# A nanobody against a cyanobacterial restriction endonuclease domain-containing protein

The target, a restriction endonuclease domain-containing protein from Cyanophyceae: MQPNERGHYPIPPLSVELGLWQGSYLNNPEQLWLRWWDLDGNLLLVGKEEAQLQRLRAEQAEHKAAQLAARLREMGIDPDTID

The starting nanobody, numbered sequentially rather than by an antibody scheme: QVQLVESGGGLVQAGGSLRLSCAVSGRTFSILAAGWFRQAPGKEREFVATIIWIVGMTLYADSVKGRFTISRDTAKNMVFLQMNSLKIEDTALYYCAVSSDFLGIAIGSTEGYDYWGQGTQVTVSS

Here is the predicted structure of the unmutated complex.
Amino acid sequence: MQPNERGHYPIPPLSVELGLWQGSYLNNPEQLWLRWWDLDGNLLLVGKEEAQLQRLRAEQAEHKAAQLAARLREMGIDPDTID
Amino acid sequence: QVQLVESGGGLVQAGGSLRLSCAVSGRTFSILAAGWFRQAPGKEREFVATIIWIVGMTLYADSVKGRFTISRDTAKNMVFLQMNSLKIEDTALYYCAVSSDFLGIAIGSTEGYDYWGQGTQVTVSS
């Protein structure tokens, strides 16, 4: 079986890829793992990792919305009137 | 509930062969990877072989490469270990194990396998 350009092994029936990953994981010290990846080459995150990423994304979205609202008000546009 | 039942162990002379089988059963269950591990008295459980279920890709410990072959029957949910050219140091309790979620598996260790059998004894005599 040949790996793709990312060095991963596609598993088409499951719409995932299998690939090596070095790190600390599942309360284990650093070691080499075979982990599952999505078709875009991103790790399938689990548990605490996913929760931390969701919190970061929410914080970034809030910051972006606040920045956009502030910029619209500087231009004389009330952001609450935009449909 | 997932259950794994090993069979095929026994007493064999050095240079001989054995074939281990592992039957995996359970409702609403998907095998993503299956493996064989072994534990000799006074030692830690060590990796022997793994097979990635859908594609059949295999990994082996260096100590068994060329002598042991892992295989599976996807229709029957069975895992096999063909052990040839057996040596005294192959004496151990052999366990099958499966990974059934997208957590992954560690290379060369027991981490990532979430269901285990009770083991079948292999004893190699001189």

All the structures and outcomes here are computed predictions, and none comes from an experiment.

## CDR2

We begin with I54→R in the nanobody, which ranks better and becomes the incumbent, the design to beat. Isoleucine rests against the target's I11, P13 and L14, while arginine keeps only P13 and L14. Perhaps its long stem covers these residues while its charged tip reaches water, but the contacts alone do not explain the gain.

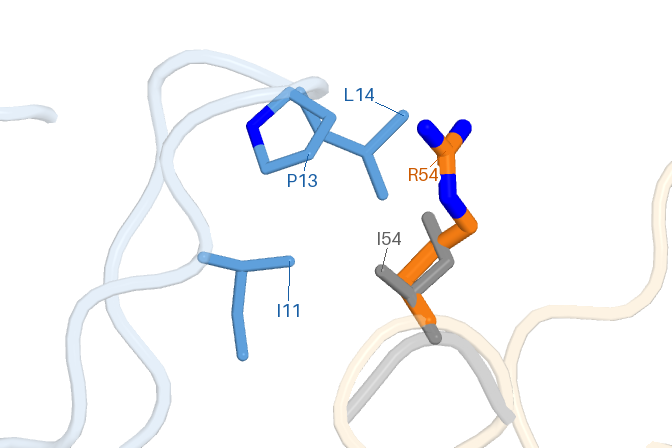
I54→R beside target I11, P13 and L14, with the old side chain gray, the new one orange and the target's residues blue. Dashes in these pictures mark polar contacts in a single prediction; the discussion ignores those that don't recur across predictions.

Nearby, I52→L comes out behind in the prediction. The incumbent's isoleucine touches target L18, and leucine reaches both L18 and L34. Touching more of the target does not ensure a better design, and the cost may lie in how leucine fits the nanobody itself. We keep I52.

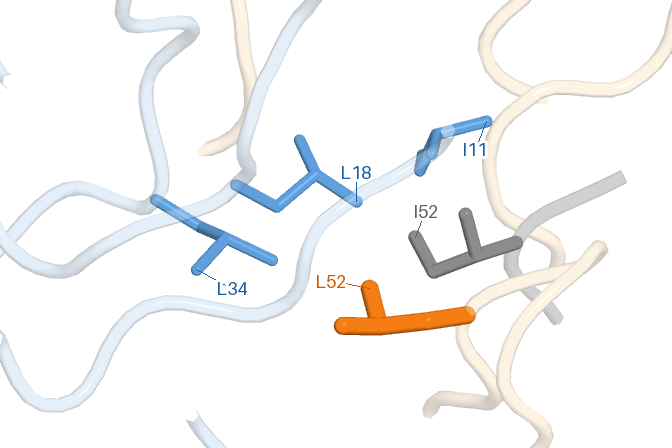
I52→L, shown with target I11, L18 and L34.

## CDR3 along the target's strand

The CDR3 mutant I105→V ranks worse. Both residues make a backbone-to-backbone hydrogen bond with L34, in a strand of the target, and both pack against it. With the contacts unchanged, a reasonable guess is that the smaller valine fills the space less well.

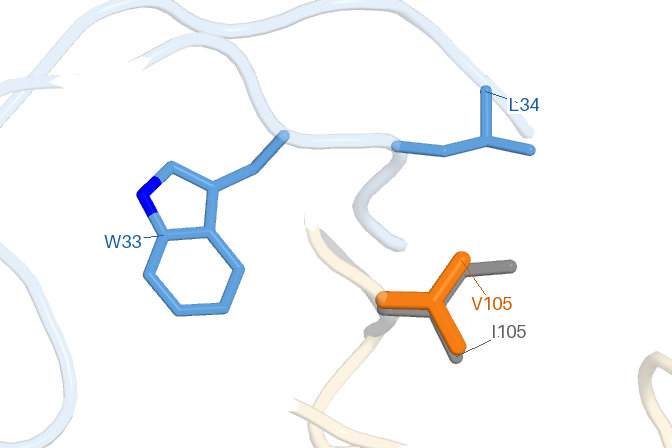
I105→V, shown with target W33 and L34.

## CDR1

The nanobody's L32→K is predicted to destabilize the complex severely. Leucine lies against target W36, whereas the lysine mutant cannot be placed on the target with any confidence. A charge may be unwelcome beside that aromatic ring, or leucine's shape may be what matters.

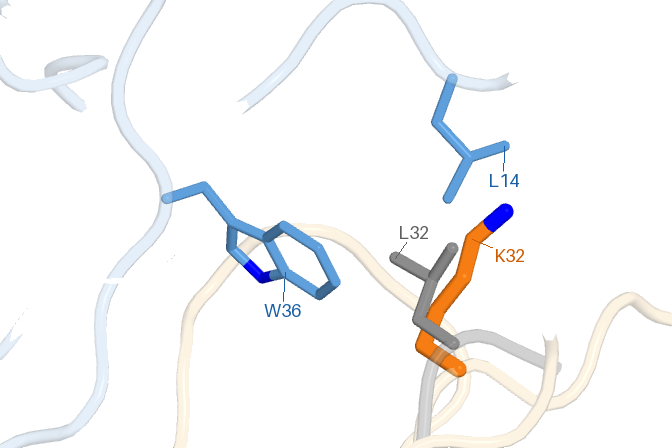
The nanobody's L32→K, shown with target L14 and W36.

A gentler substitution there, L32→I, also ranks far worse. Leucine's contact with target W36 again gives way to an uncertain pose. Isoleucine has the same size and greasy character but branches closer to the backbone, which suggests that this position is sensitive to shape.

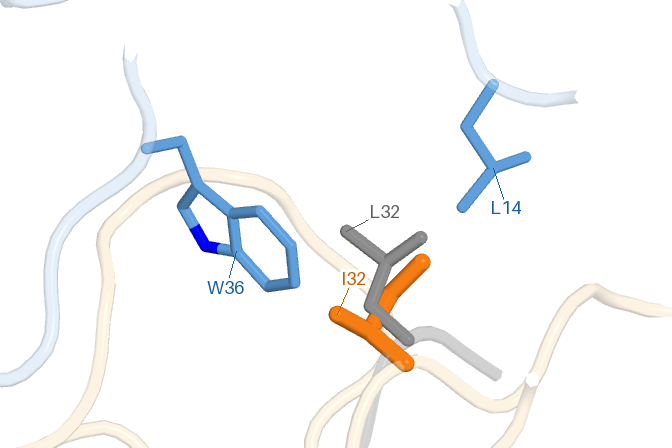
The nanobody's L32→I, shown with target L14 and W36.

## Across CDR2 and CDR3

Now we make V55→L, D101→E, L103→F and E111→D together, and predicted binding is stronger. In CDR2, position 55 keeps target M1 and trades I11 for Y9. In CDR3, D101 only grazes target W36, but the longer glutamate packs against it and adds a backbone-mediated hydrogen bond.

L103 contacts target L26 and V46 and has a backbone hydrogen bond to Y25. Phenylalanine gives up that bond and L26, spreading instead across Y25, W33, R35 and V46, a patch that plausibly suits a broad ring. Position 111 stays against target N28 and W33, while its hydrogen bond moves from N28 to Q31.

Neighbors shift too. The nanobody's L32 gains target L18, I52 moves from L18 to L34, F102 moves from W36 to V46, and I105 stops packing on L34. We cannot credit any single substitution, and all four pass into the new incumbent.

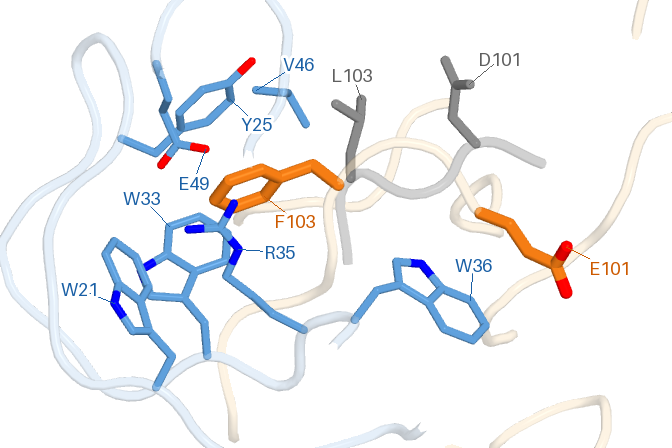
L103→F and D101→E, shown with target W21, Y25, W33, R35, W36, V46 and E49.

## The middle of CDR3

G104→S is predicted to be harmful. Glycine hardly meets target W33 and L34, while serine contacts Y25 and R35 and hydrogen-bonds to E49 and the backbone of L34. Meanwhile, the nanobody's F103 exchanges Y25 and W33 for L26, and F102 leaves V46 for E50 and Q54. The new polar bonds may not repay the disturbed aromatic packing.

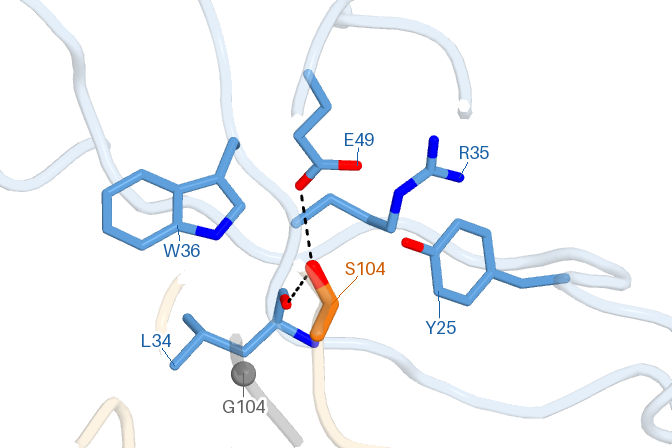
G104→S, shown with target Y25, L34, R35, W36 and E49.

With A106→V, predicted binding is much weaker. Valine touches target Q31 and W33 just as alanine does, but next door, I107 loses its packing on target L20 and L32 and its backbone bond to the latter. The extra bulk appears to pry the loop off the strand.

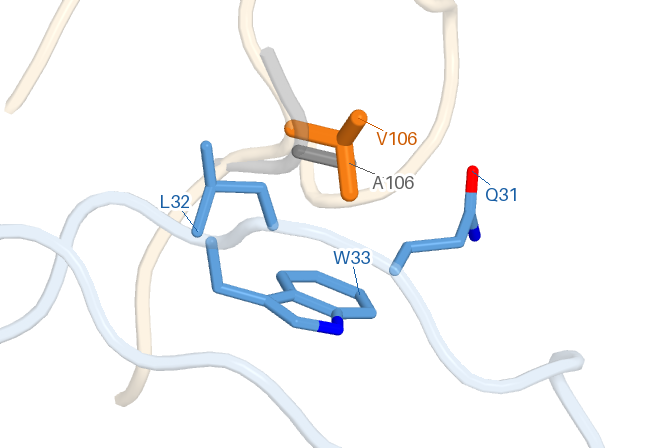
A106→V, shown with target Q31, L32 and W33.

I105→M falls far behind in the prediction. Isoleucine holds a backbone bond to target L34, and with methionine no reliable binding arrangement emerges. Isoleucine's branching near the backbone favors an extended strand, a preference that flexible methionine may fail to supply.

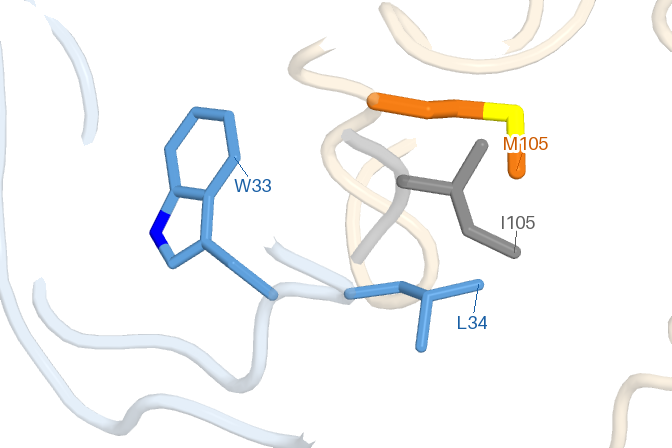
I105→M, shown with target W33 and L34.

G104→M is predicted to stabilize the complex, and it joins the incumbent. Where glycine offers almost no contact, methionine lies across target Y25, W33, R35 and V46. The nanobody's F103 gives up W33 and R35, F102 trades V46 for V16, and L55 gains I11 and L18. Serine also displaced F103, so the difference may be that a long, nonpolar side chain can take over the vacated surface.

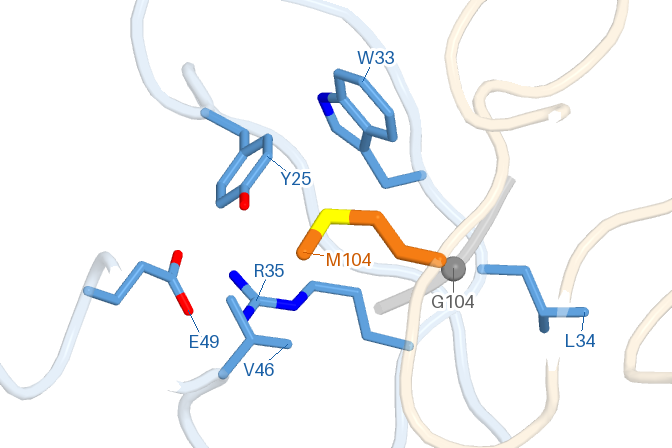
G104→M, shown with target Y25, W33, L34, R35, V46 and E49.

## Around the strand pairing

Combining R54→P, F103→L, I105→Q and I107→Y ranks far worse. In the incumbent, R54 touches target I11 and L14, and F103 has a backbone hydrogen bond to W36. I105 pairs with and packs on target L34, and I107 pairs with target L32 while packing on it and L20. The mutant has no trustworthy pose. Proline could distort CDR2, or glutamine and tyrosine could upset the pairing, but we cannot separate their effects.

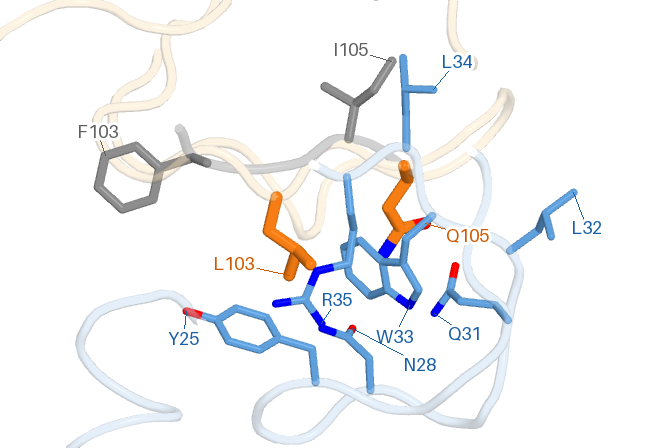
F103→L and I105→Q, shown with target Y25, N28, Q31, L32, W33, L34 and R35.

For M104→Y, I105→L, A106→W and I107→T together, predicted binding is far weaker. This rewrites the stretch that covers the target's Y25 patch and follows its strand from Q31 to R35, and the model no longer settles on a docking. Tryptophan is a natural suspect where even valine seems too large, though any of the four may contribute.

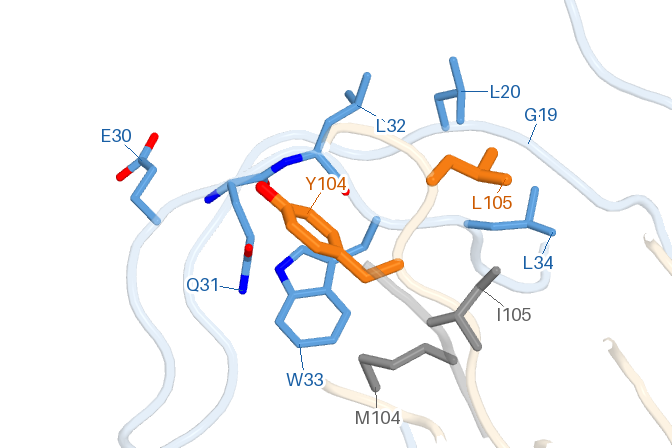
M104→Y and I105→L, with the mutant laid onto the earlier design's pose, near target G19, L20, E30, Q31, L32, W33 and L34.

On its own, I107→T is predicted to be very harmful. Isoleucine packs against target L20 and L32 and bonds to the latter's backbone, but the threonine mutant's placement is unresolved. Threonine keeps the branching, so the likely trouble is a smaller, polar side chain facing leucines.

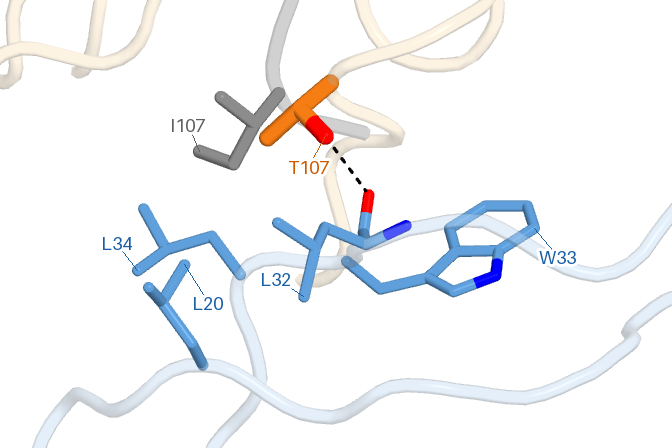
I107→T, shown with target L20, L32, W33 and L34.

I107→V ranks worse, though less drastically. Valine preserves the backbone bond and packing with target L32 but no longer reaches L20. Farther away, the nanobody's L55 loses I11 and L18, and F102 loses V16. Nonpolar character seems to maintain the pairing, with isoleucine's extra length completing the fit.

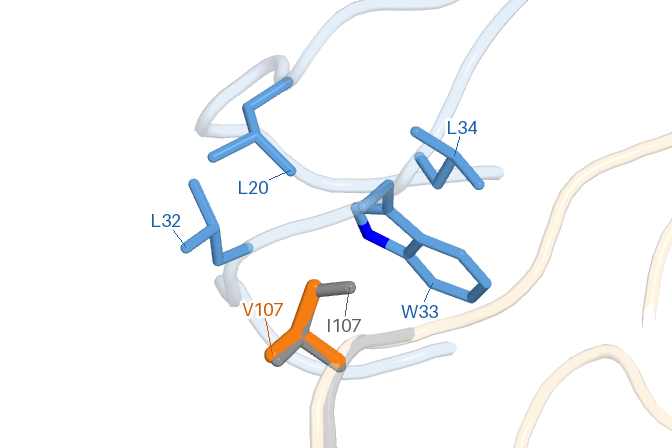
I107→V, shown with target L20, L32, W33 and L34.

## CDR1 revisited

Repeated in the present incumbent, the nanobody's L32→I comes out far behind in the prediction. Leucine spans target L18 and W36, while isoleucine merely brushes W36. R54 also loses target I11, L55 loses Y9, and E101 loses W36. M104 gains target W21 and S109 bonds to Q31, evidently without compensating. Leucine's shape may help seat all three loops.

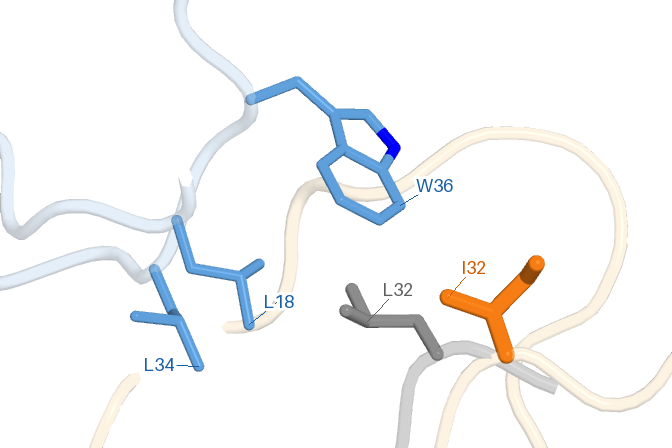
The nanobody's L32→I, shown with target L18, L34 and W36.

## CDR3 near the target's Q31 and L34

S109→G is predicted to be harmless, ranking about level, and the incumbent stays. Serine scarcely reaches target Q31, glycine makes no lasting contact, and I107 picks up target W33. This serine apparently contributes little to the interface.

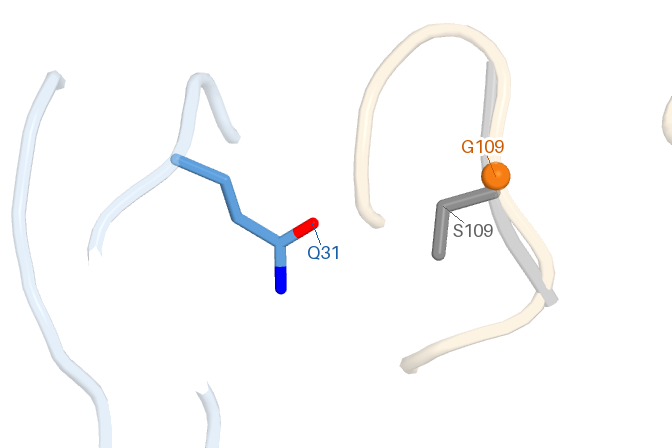
S109→G, shown with target Q31.

I105→L is predicted to destabilize the complex greatly. Leucine keeps the backbone bond to target L34 but loses isoleucine's packing there. L55 and F102 also let go of target I11 and V16, respectively, although S109 gains a bond to Q31. Since valine costs less than leucine or methionine, this position seems to favor branching near the backbone, ideally at isoleucine's size.

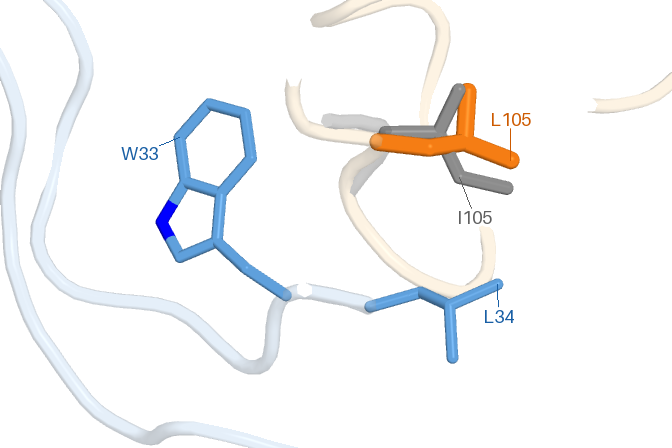
I105→L, shown with target W33 and L34.

## The whole interface

The best design overall carries I54→R, V55→L, D101→E, L103→F, G104→M and E111→D. It ranks far better than the start, and its predicted interface is moderately confident.

Its sequence: QVQLVESGGGLVQAGGSLRLSCAVSGRTFSILAAGWFRQAPGKEREFVATIIWRLGMTLYADSVKGRFTISRDTAKNMVFLQMNSLKIEDTALYYCAVSSEFFMIAIGSTDGYDYWGQGTQVTVSS

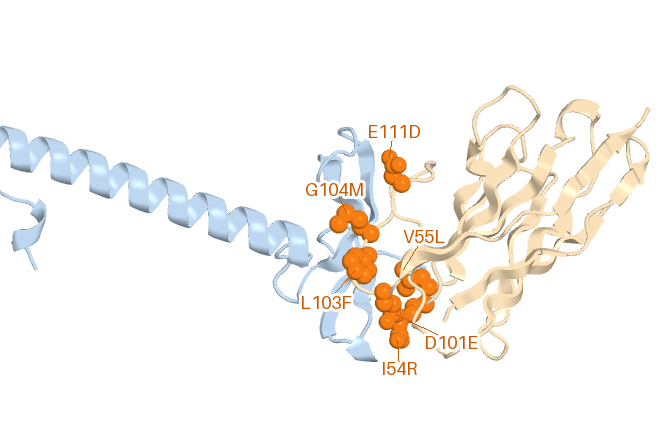
The whole final complex, with the target pale blue, the nanobody pale orange and the side chains that differ from the start as orange spheres.

So what does this target want? The predictions favor a CDR3 that pairs with its strand, with the nanobody's I105 bonded to target L34 and I107 to target L32. Both positions prefer isoleucine, and small A106 fits between them against target Q31 and W33. Just before them, a long nonpolar M104 covers target Y25, W33, R35 and V46. In CDR1, leucine at 32 is favored against target L18 and W36.

In CDR2, the predictions prefer isoleucine at 52 and arginine at 54, beside L55 and M57 on the target's N-terminal stretch. L55, E101, F103 and D111 are supported only as a group. The unchanged F102 adds aromatic packing on target L14, V16 and W36, while position 109 tolerates losing its side chain.

The predictions argue against added bulk at 106, serine at 104, a shorter or polar residue at 107, and lysine at 32. They also discourage treating leucine and isoleucine as interchangeable, since that swap ranks worse at the nanobody's 32, 52 and 105 alike.